The target is a bacterial lipoyl-binding domain-containing protein.

Target sequence: MSTELISEVTGTVWKILVQVGAGVTPDEPVLIVESMKMEIPVMSEEEGVLLALDVKEGDAVEDGQVVGQVGKRNG

Starting antibody Fv, with heavy (HC) and light (LC) chains each numbered sequentially: VH: QVQLVQSGAEVKKPGASVKVSCKASGYTFTAASMEWVRQAPRQGLEWMGEIIPGIDYTRLNQKFKDRVTMTRDTSTSTVYMELSSLRSEDTAVYYCARRGPPESGDYWGQGTLVTVSS VL: DIVMTQTPLSLSVTPGQPASISCRSSQSLLSSNGNTVLYWYLHKPGQPPQLLIYEVSNRFSGVPDRFSGSGSGTDFTLKISRVEAEDVGVYYCMQDSYAPPTFGGGTKVEIK

This is the structural model for those sequences.
Amino acid sequence: MSTELISEVTGTVWKILVQVGAGVTPDEPVLIVESMKMEIPVMSEEEGVLLALDVKEGDAVEDGQVVGQVGKRNG
Amino acid sequence: QVQLVQSGAEVKKPGASVKVSCKASGYTFTAASMEWVRQAPRQGLEWMGEIIPGIDYTRLNQKFKDRVTMTRDTSTSTVYMELSSLRSEDTAVYYCARRGPPESGDYWGQGTLVTVSS
Amino acid sequence: DIVMTQTPLSLSVTPGQPASISCRSSQSLLSSNGNTVLYWYLHKPGQPPQLLIYEVSNRFSGVPDRFSGSGSGTDFTLKISRVEAEDVGVYYCMQDSYAPPTFGGGTKVEIK
């Protein structure tokens, strides 16, 4: 079972800090969305592995948009 | 008006530590990351790391092998960079910078000269 | 770490004449995300670095249009169409496509 990464703001993807396949924790941002001159971190609620990203730097995102998936590593 | 004001020059002996401060004003402190960059005499610029003050998250250049610590105090809108086990090679001007998305601007502190000599 | 190599190490330019600075990376700066994050900075004596160009070719706010950036992959260029006295300083390229961000060694521009 995987958990969705969700942007809680409308804005632009400024920086992606974690690569697909890398570990994530709830204490670390996966990516940053720029909204109204503010840098808003997108954080995983669950510890796991970043399984997919659906956005790249420069992409527009909307409030509530799923931007990726976090889950357990197979193996 | 965004301003980054750094602490004054320091002279240290090898083996000591230095803690440089960078006080931010003119924007919401927790809404932007802060980076540290240094320049040794007759050398180029070198990225040391960054902190996201709102969540107290740091990302550090591995070159410094745990000698660098970055912290912040949200009540004073100040970030700190502490470099330990100083060597003569650490003599440099140290800059803090808010290098966020280009639409948010590009702001640098005035620099802090740290001299390491015996 | 990605090594950024700048050429030339210095330029001595007659005012009003063009200048061109090359920056070469040790590996392609085109990330898997499709982004190329390459900046150009000017560091004037007694001042902090100033951003000129972001993401290869975009001029930062307030930067004169005589500055332009171009390139892809491993090869990038900053051009100044007409050098003015205020353009004196050391120019740095910087990549942030891959951690850690790294700077080129710098190109000093002087007026003859």
């Amino acid at each position: 079972m995987s958990t969705e990464l969700i942007s809680e703001v409308t804005g632009t993807v400024w920086k992606i800090l974690v690569q697909v396949g890398a570990g994530v924790t709830p204490d670390e941002p996966v990516l940053i969305v720029e909204s109204m001159k503010m840098e808003i971190p997108v954080m995983s609620e669950e510890e796991g592995v970043l399984l997919a990203l659906d956005v790249k730097e420069g992409d527009a995102v909307e409030d509530g948009q799923v931007v990726g998936q976090v889950g357990k590593r197979n193996g | 008006q965004v301003q980054l004001v750094q602490s004054g020059a320091e002279v240290k002996k090898p083996g000591a530590s230095v803690k440089v401060s960078c006080k931010a004003s003119g924007y919401t402190f927790t809404a932007a990351s802060m980076e540290w960059v240094r320049q040794a005499p007759r050398q180029g610029l070198e990225w040391m790391g960054e902190i996201i003050p709102g969540i107290d998250y740091t990302r550090l250049n591995q070159k410094f092998k745990d000698r660098v610590t970055m912290t912040r105090d949200t009540s004073t809108s100040t970030v700190y960079m502490e470099l330990s086990s100083l060597r003569s090679e650490d003599t440099a001007v140290y800059y803090c910078a808010r290098r966020g998305p280009p639409e948010s601007g590009d702001y640098w502190g005035q620099g802090t000269l740290v001299t390491v000599s015996s | 770490d990605i090594v950024m190599t700048q050429t030339p190490l210095s330029l001595s330019v007659t005012p009003g004449q063009p200048a061109s600075i090359s920056c070469r990376s040790s590996q392609s700066l085109l990330s898997s995300n499709g982004n190329t994050v390459l900046y150009w900075y000017l560091h004037k004596p007694g001042q902090p670095p100033q951003l000129l160009i972001y993401e290869v070719s975009n001029r930062f706010s307030g930067v004169p249009d005589r500055f332009s950036g171009s390139g892809s992959g491993t090869d990038f260029t900053l051009k100044i169409s007409r050098v003015e006295a205020e353009d004196v300083g050391v120019y740095y390229c910087m990549q942030d496509s891959y951690a850690p961000p790294t700077f080129g060694g710098g190109t000093k521009v002087e007026i003859k």

Nothing here is measured experimentally; all structures and binding effects are computational predictions.

The first candidate carries HC I55W, a probable impairment of binding relative to the starting baseline. The original isoleucine, in CDR-H2, rests against a hydrophobic patch formed by target P29, P41 and M43. With tryptophan there, the binder cannot be placed reliably on the target. The indole may be too bulky for this patch, and isoleucine stays.

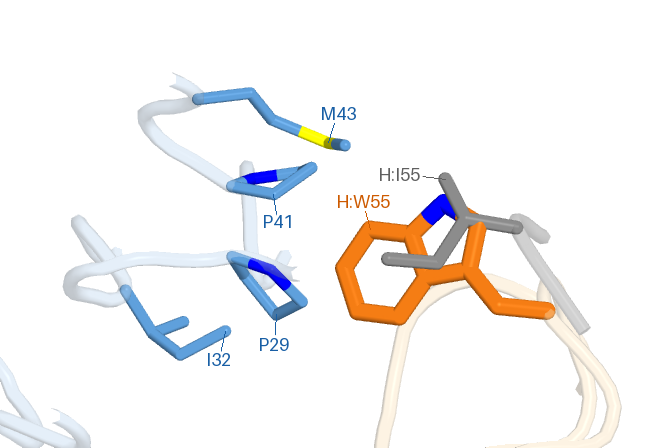
HC I55W near target P29, I32, P41 and M43, with the old side chain gray, the new one orange and target residues blue. In every panel, a dashed line is a polar contact in that particular model; only those that persist from model to model count as bonds in the text.

LC V37H presumably makes the binder superior to the baseline. Valine at this CDR-L1 position only grazes target E57, whereas histidine hydrogen-bonds to it, and a polar partner for that acid plausibly explains the gain. Other contacts shift too. HC S104 meets target K37 and bonds to its backbone, and LC N33 forms a backbone-to-backbone hydrogen bond with target E57. Meanwhile, HC P102 leaves target W14 and LC N35 lets go of target E57. This candidate becomes the baseline.

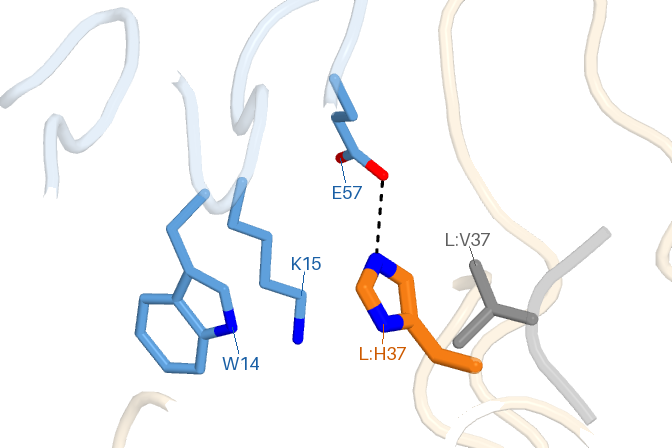
LC V37H with target W14, K15 and E57.

Modelling HC Y57L suggests much poorer binding than the baseline's. The CDR-H2 tyrosine lies against target E28 and P29, and the leucine variant yields no dependable complex. Aromatic rings often stack well on proline, so a shorter, branched side chain may lack the flat face this spot needs. The mutation is dropped.

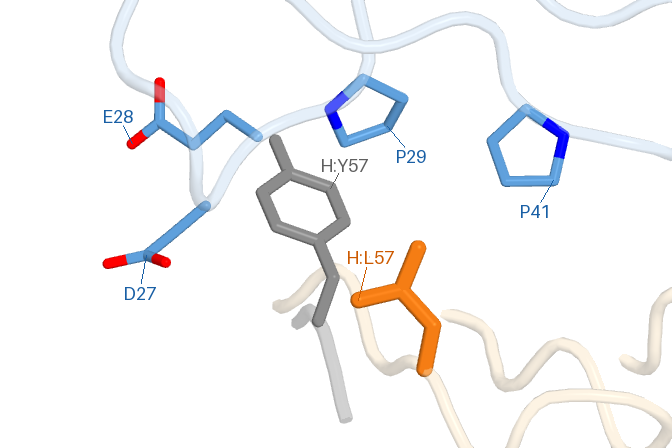
HC Y57L beside target D27, E28, P29 and P41.

With HC I52F, the binder is predicted to hold the target more tightly. Isoleucine in this part of CDR-H2 makes only glancing contact with target P29 and I32, while phenylalanine settles against I32. The longer hydrophobic side chain likely fills a gap at the interface. The mutation joins the baseline alongside LC V37H.

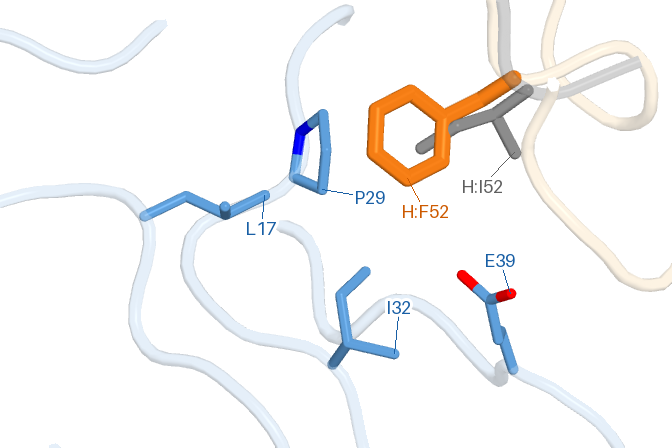
HC I52F among target L17, P29, I32 and E39.

The HC P101L candidate's computed affinity is lower than the baseline's. Leucine keeps the CDR-H3 proline's contacts with target W14, E34 and E39 and adds K37, while LC N33 gains a hydrogen bond to the backbone of target V55. However, HC S104 loses its bond to the backbone of target K37. Proline may hold the loop in a shape worth more than the added contacts, and it is retained.

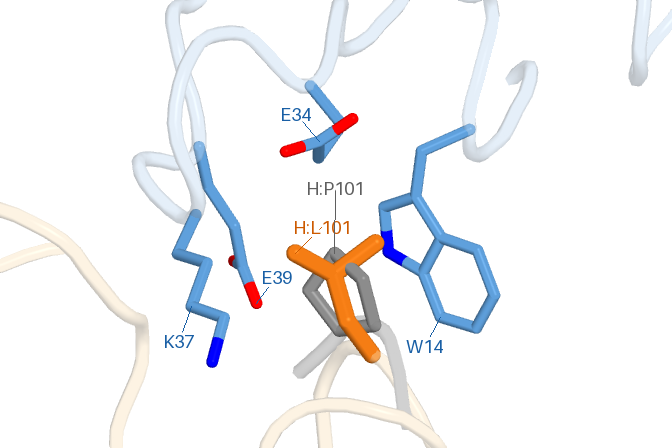
HC P101L with target W14, E34, K37 and E39.

Predicted binding strength for HC R59M falls below the baseline's. The CDR-H2 arginine sits close to target K15, so removing its positive charge might be expected to relieve repulsion. Methionine, though, finds no consistent contact with the target. The contacts do not explain the preference for arginine, which stays.

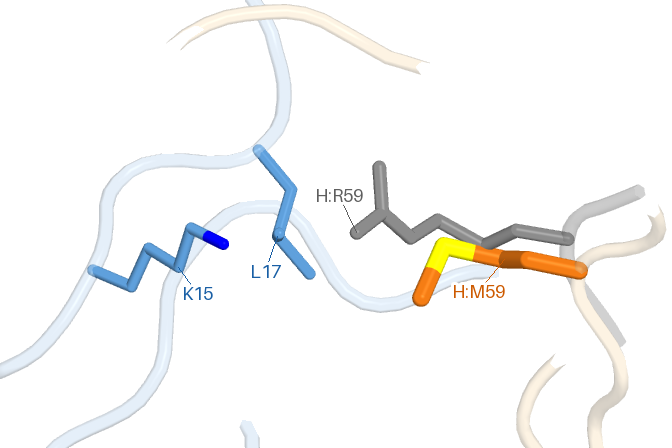
HC R59M near target K15 and L17.

HC I55V, HC P101N and LC N33K together: a probable large impairment. No trustworthy bound arrangement emerges. Valine shortens the side chain facing target P29, P41 and M43, asparagine replaces the rigid ring against target W14, and lysine alters a CDR-L1 residue whose backbone bonds to target E57. Any of these could contribute, and none is carried forward.

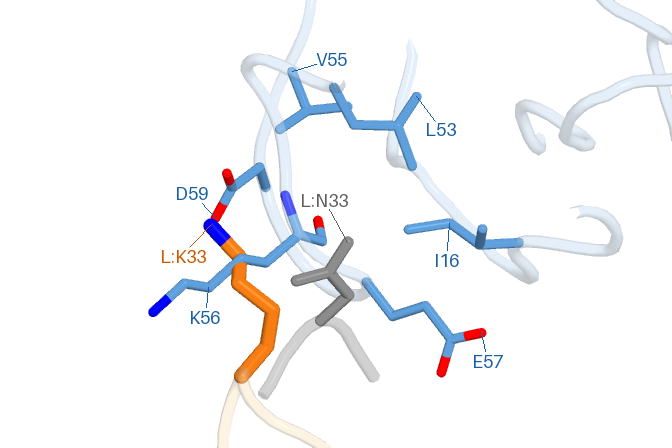
LC N33K, overlaid on the baseline's pose, near target I16, V55, K56 and E57.

In terms of binding, combining HC A31K, HC S104E and LC N35K presumably leaves the binder far inferior to the baseline. All three original residues take part in hydrogen bonds involving backbone: HC A31 with target E39, HC S104 with target K37 and LC N35, by now reconnected, with target E57. Long, charged replacements may crowd these close approaches, but the variant's placement is too uncertain to tell. The baseline stands.

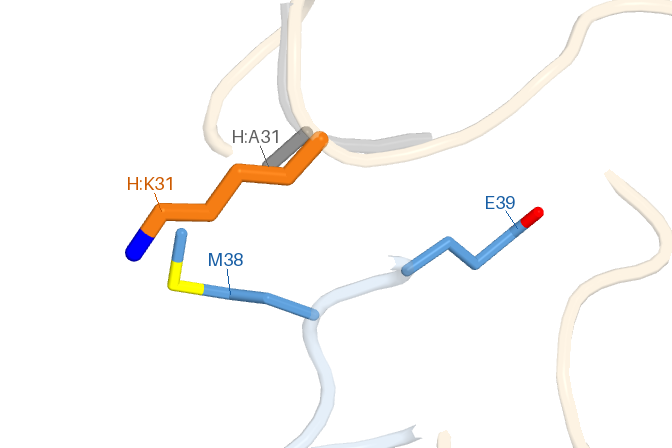
HC A31K, superimposed on the baseline's pose, beside target M38 and E39.

Evaluating HC G100A, HC E103D and LC G34Y as a set suggests far poorer modelled binding. The LC glycine scarcely reaches target E57, whereas tyrosine contacts target I16, Q19 and E57 and hydrogen-bonds to Q19. In CDR-H3, alanine remains as marginal as glycine, but aspartate brings negative charge close to target E34. HC S33 loses a hydrogen bond to target E39, HC P101 loses its contact there, and HC S104 no longer bonds to target K37. Repulsion and these losses may outweigh the new contacts. The set is discarded.

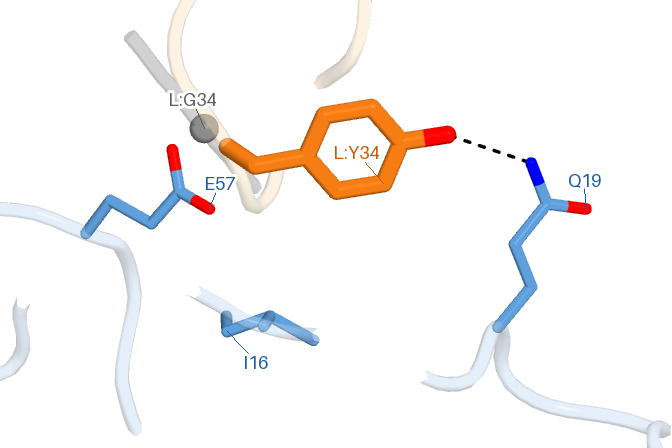
LC G34Y with target I16, Q19 and E57.

As for HC Y57F, the binder is expected to bind about as well as the baseline. Phenylalanine covers target E28 and P29 just as tyrosine does. Read alongside the leucine result, this implies that the aromatic ring matters and the hydroxyl adds little. The baseline keeps tyrosine.

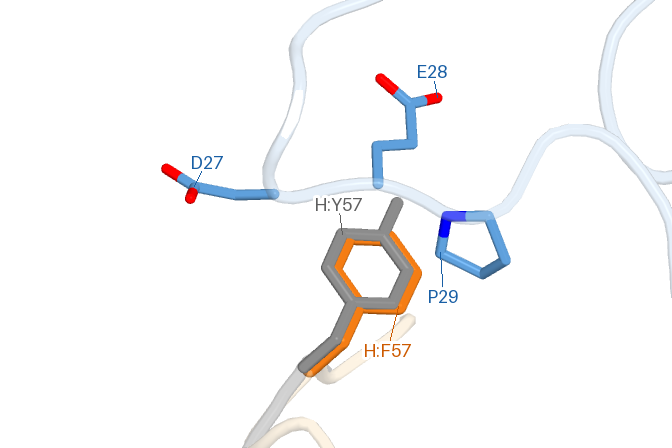
HC Y57F next to target D27, E28 and P29.

The HC I55R candidate's predicted affinity is far lower than the baseline's. Arginine forms a salt bridge with target E8 and still touches P41, but gives up P29 and M43. HC Y57 moves from target E28 and P29 to M43, HC F52 picks up target P29, and HC S104 loses its bond to target K37. The salt bridge seems a poor trade for the original hydrophobic fit, so isoleucine remains.

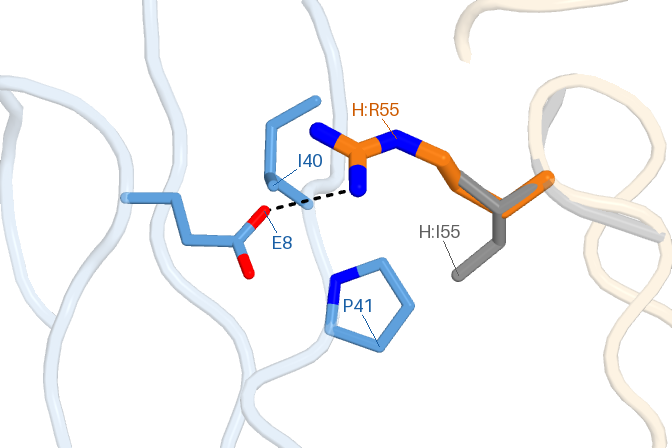
HC I55R near target E8, I40 and P41, with the baseline binder overlaid on the new pose.

Computed binding strength for HC A31S, HC S33H and LC N35H together is higher than for the baseline. In CDR-H1, the new serine preserves alanine's contact with target M38 and its backbone bond to target E39. HC H33 keeps the hydrogen bonding to target E39 and adds packing against W14 and E39. LC H35 retains a backbone bond to target E57 and now also leans on it, while LC D96 loses a backbone bond to target K15. Extra packing around existing polar contacts is a plausible cause, though no single mutation can be credited. All three enter the baseline.

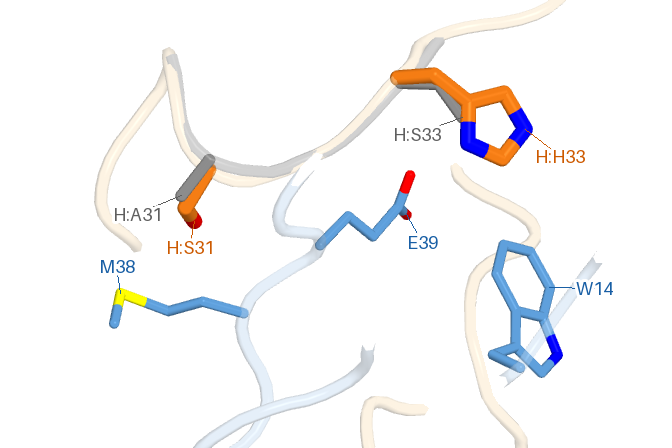
HC S33H and HC A31S with target W14, M38 and E39.

LC N33D on this baseline: a probable severe impairment. The asparagine's backbone bonds to that of target E57, and the aspartate variant has no well-defined position on the target. Because the two side chains are nearly the same size, repulsion from the acidic E57 is a reasonable suspect. Asparagine is kept.

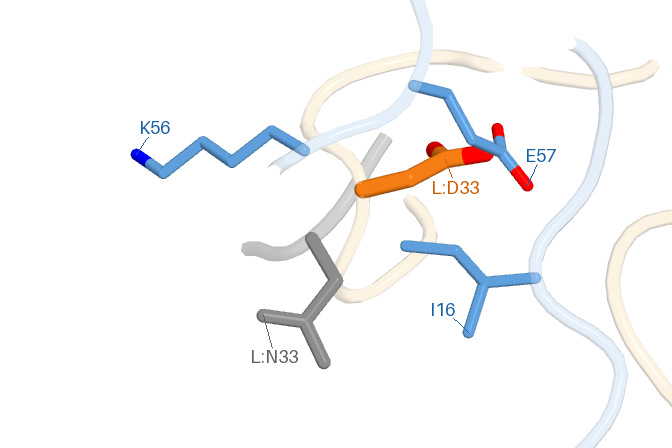
LC N33D, placed on the baseline's pose, near target I16, K56 and E57.

Together, HC A32F, HC H33S and LC H37N presumably make the binder inferior to the baseline. Phenylalanine reaches target K37 and M38, where alanine only skims E39. Reverting HC H33 to serine keeps a hydrogen bond to target E39 but sacrifices the backbone bond and the packing on W14 and E39. LC N37 hardly meets target E57, and LC H35 loses its backbone bond there. Gains elsewhere, including HC P102 against target W14, apparently fail to compensate. The baseline is unchanged.

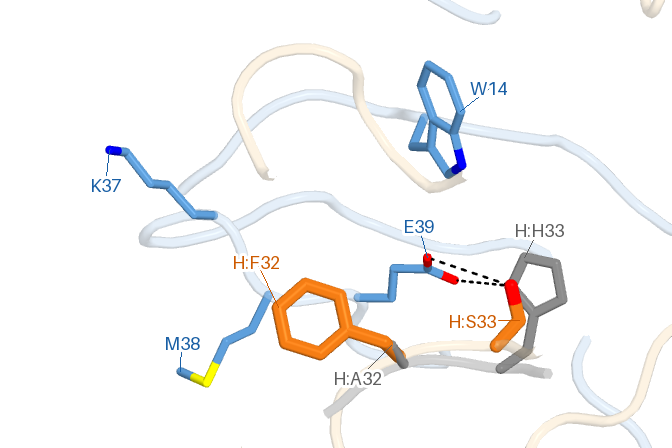
HC H33S and HC A32F beside target W14, K37, M38 and E39.

Modelling HC S31G, HC R99Y and LC Y98F in one candidate points to much poorer binding, with no convincing complex. In the baseline, HC S31 engages target M38 and E39, while HC R99 and LC Y98, in the CDR3 loops, merely brush target W14 and Q19, respectively. Glycine may loosen CDR-H1, or the other residues may support loop shape, but the effects cannot be separated. None is adopted.

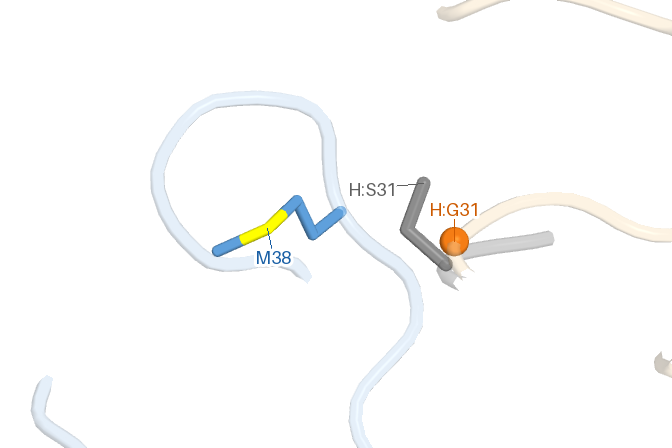
HC S31G, overlaid on the baseline's pose, beside target M38.

With HC R59M, HC G100F and HC S104E, the binder is predicted to hold the target far more loosely, and its orientation is unresolved. The methionine is already unfavorable alone on an earlier baseline. Phenylalanine adds bulk where glycine lies near target W14 and E39, and glutamate replaces the serine bonded to the backbone of target K37. Crowding of CDR-H3 is possible, and the candidate is set aside.

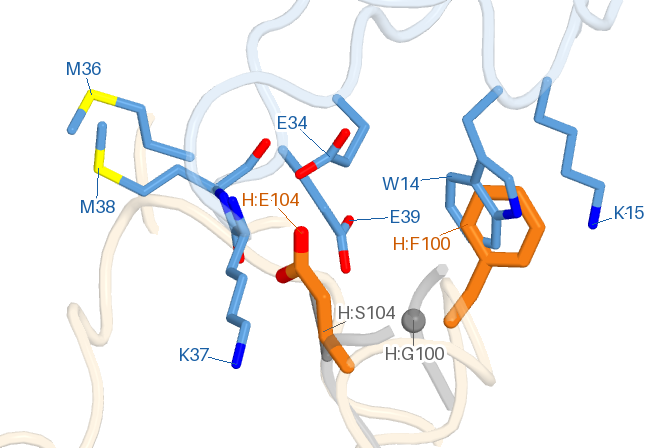
HC G100F and HC S104E, superimposed on the baseline's pose, near target W14, E34, K37 and E39.

For LC H37N alone, expected affinity is far lower than the baseline's. Histidine both hydrogen-bonds to target E57 and rests against it, whereas the asparagine variant gives no reliable binding geometry. Since valine also trails histidine, the position seems to need the ring's reach as well as polarity. Histidine stays.

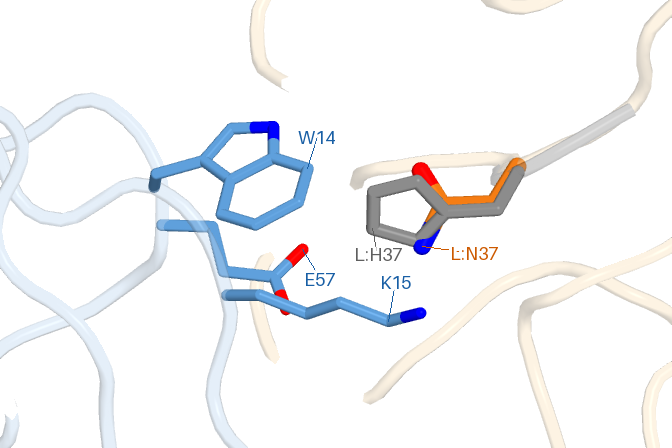
LC H37N, placed on the baseline's pose, with target W14, K15 and E57.

The best design overall carries HC A31S, HC S33H, HC I52F, LC N35H and LC V37H. It is predicted to bind far better than the start, and its interface is modelled with confidence.

Final sequence: VH: QVQLVQSGAEVKKPGASVKVSCKASGYTFTSAHMEWVRQAPRQGLEWMGEIFPGIDYTRLNQKFKDRVTMTRDTSTSTVYMELSSLRSEDTAVYYCARRGPPESGDYWGQGTLVTVSS VL: DIVMTQTPLSLSVTPGQPASISCRSSQSLLSSNGHTHLYWYLHKPGQPPQLLIYEVSNRFSGVPDRFSGSGSGTDFTLKISRVEAEDVGVYYCMQDSYAPPTFGGGTKVEIK

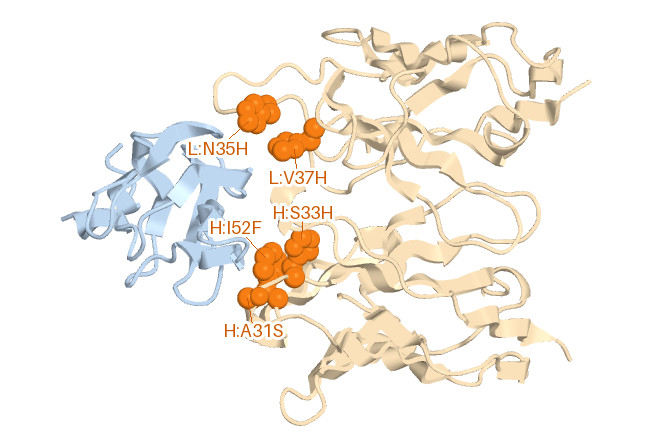
The whole final complex, with the target pale blue, the binder pale orange and side chains that differ from the start as orange spheres.

The predictions favor a binder that meets target E39 and E57 with hydrogen bonds backed by close packing. Around target E39, W14 and M38, that means a small residue at HC 31, histidine at HC 33 and proline at HC 101, with HC S104 bonding to the backbone of target K37. At target E57, it means histidine at LC 37, supported by neutral LC N33 and by LC H35. The cases for HC S31, HC H33, HC S104 and LC H35 rest on combined mutations only.

On the hydrophobic surface around target P29, the predictions prefer isoleucine at HC 55 and an aromatic ring at HC 57. They also prefer phenylalanine at HC 52, although its contact with target I32 is not prominent in the final model. Near target K15, LC D96 supplies a salt bridge, and HC R59 fares better than methionine despite its like charge.

The models disfavor tryptophan or arginine at HC 55, leucine at HC 57 or HC 101, aspartate at LC 33 and asparagine at LC 37. More broadly, they disfavor new contacts that come at the cost of established hydrogen bonds to target K37, E39 and E57.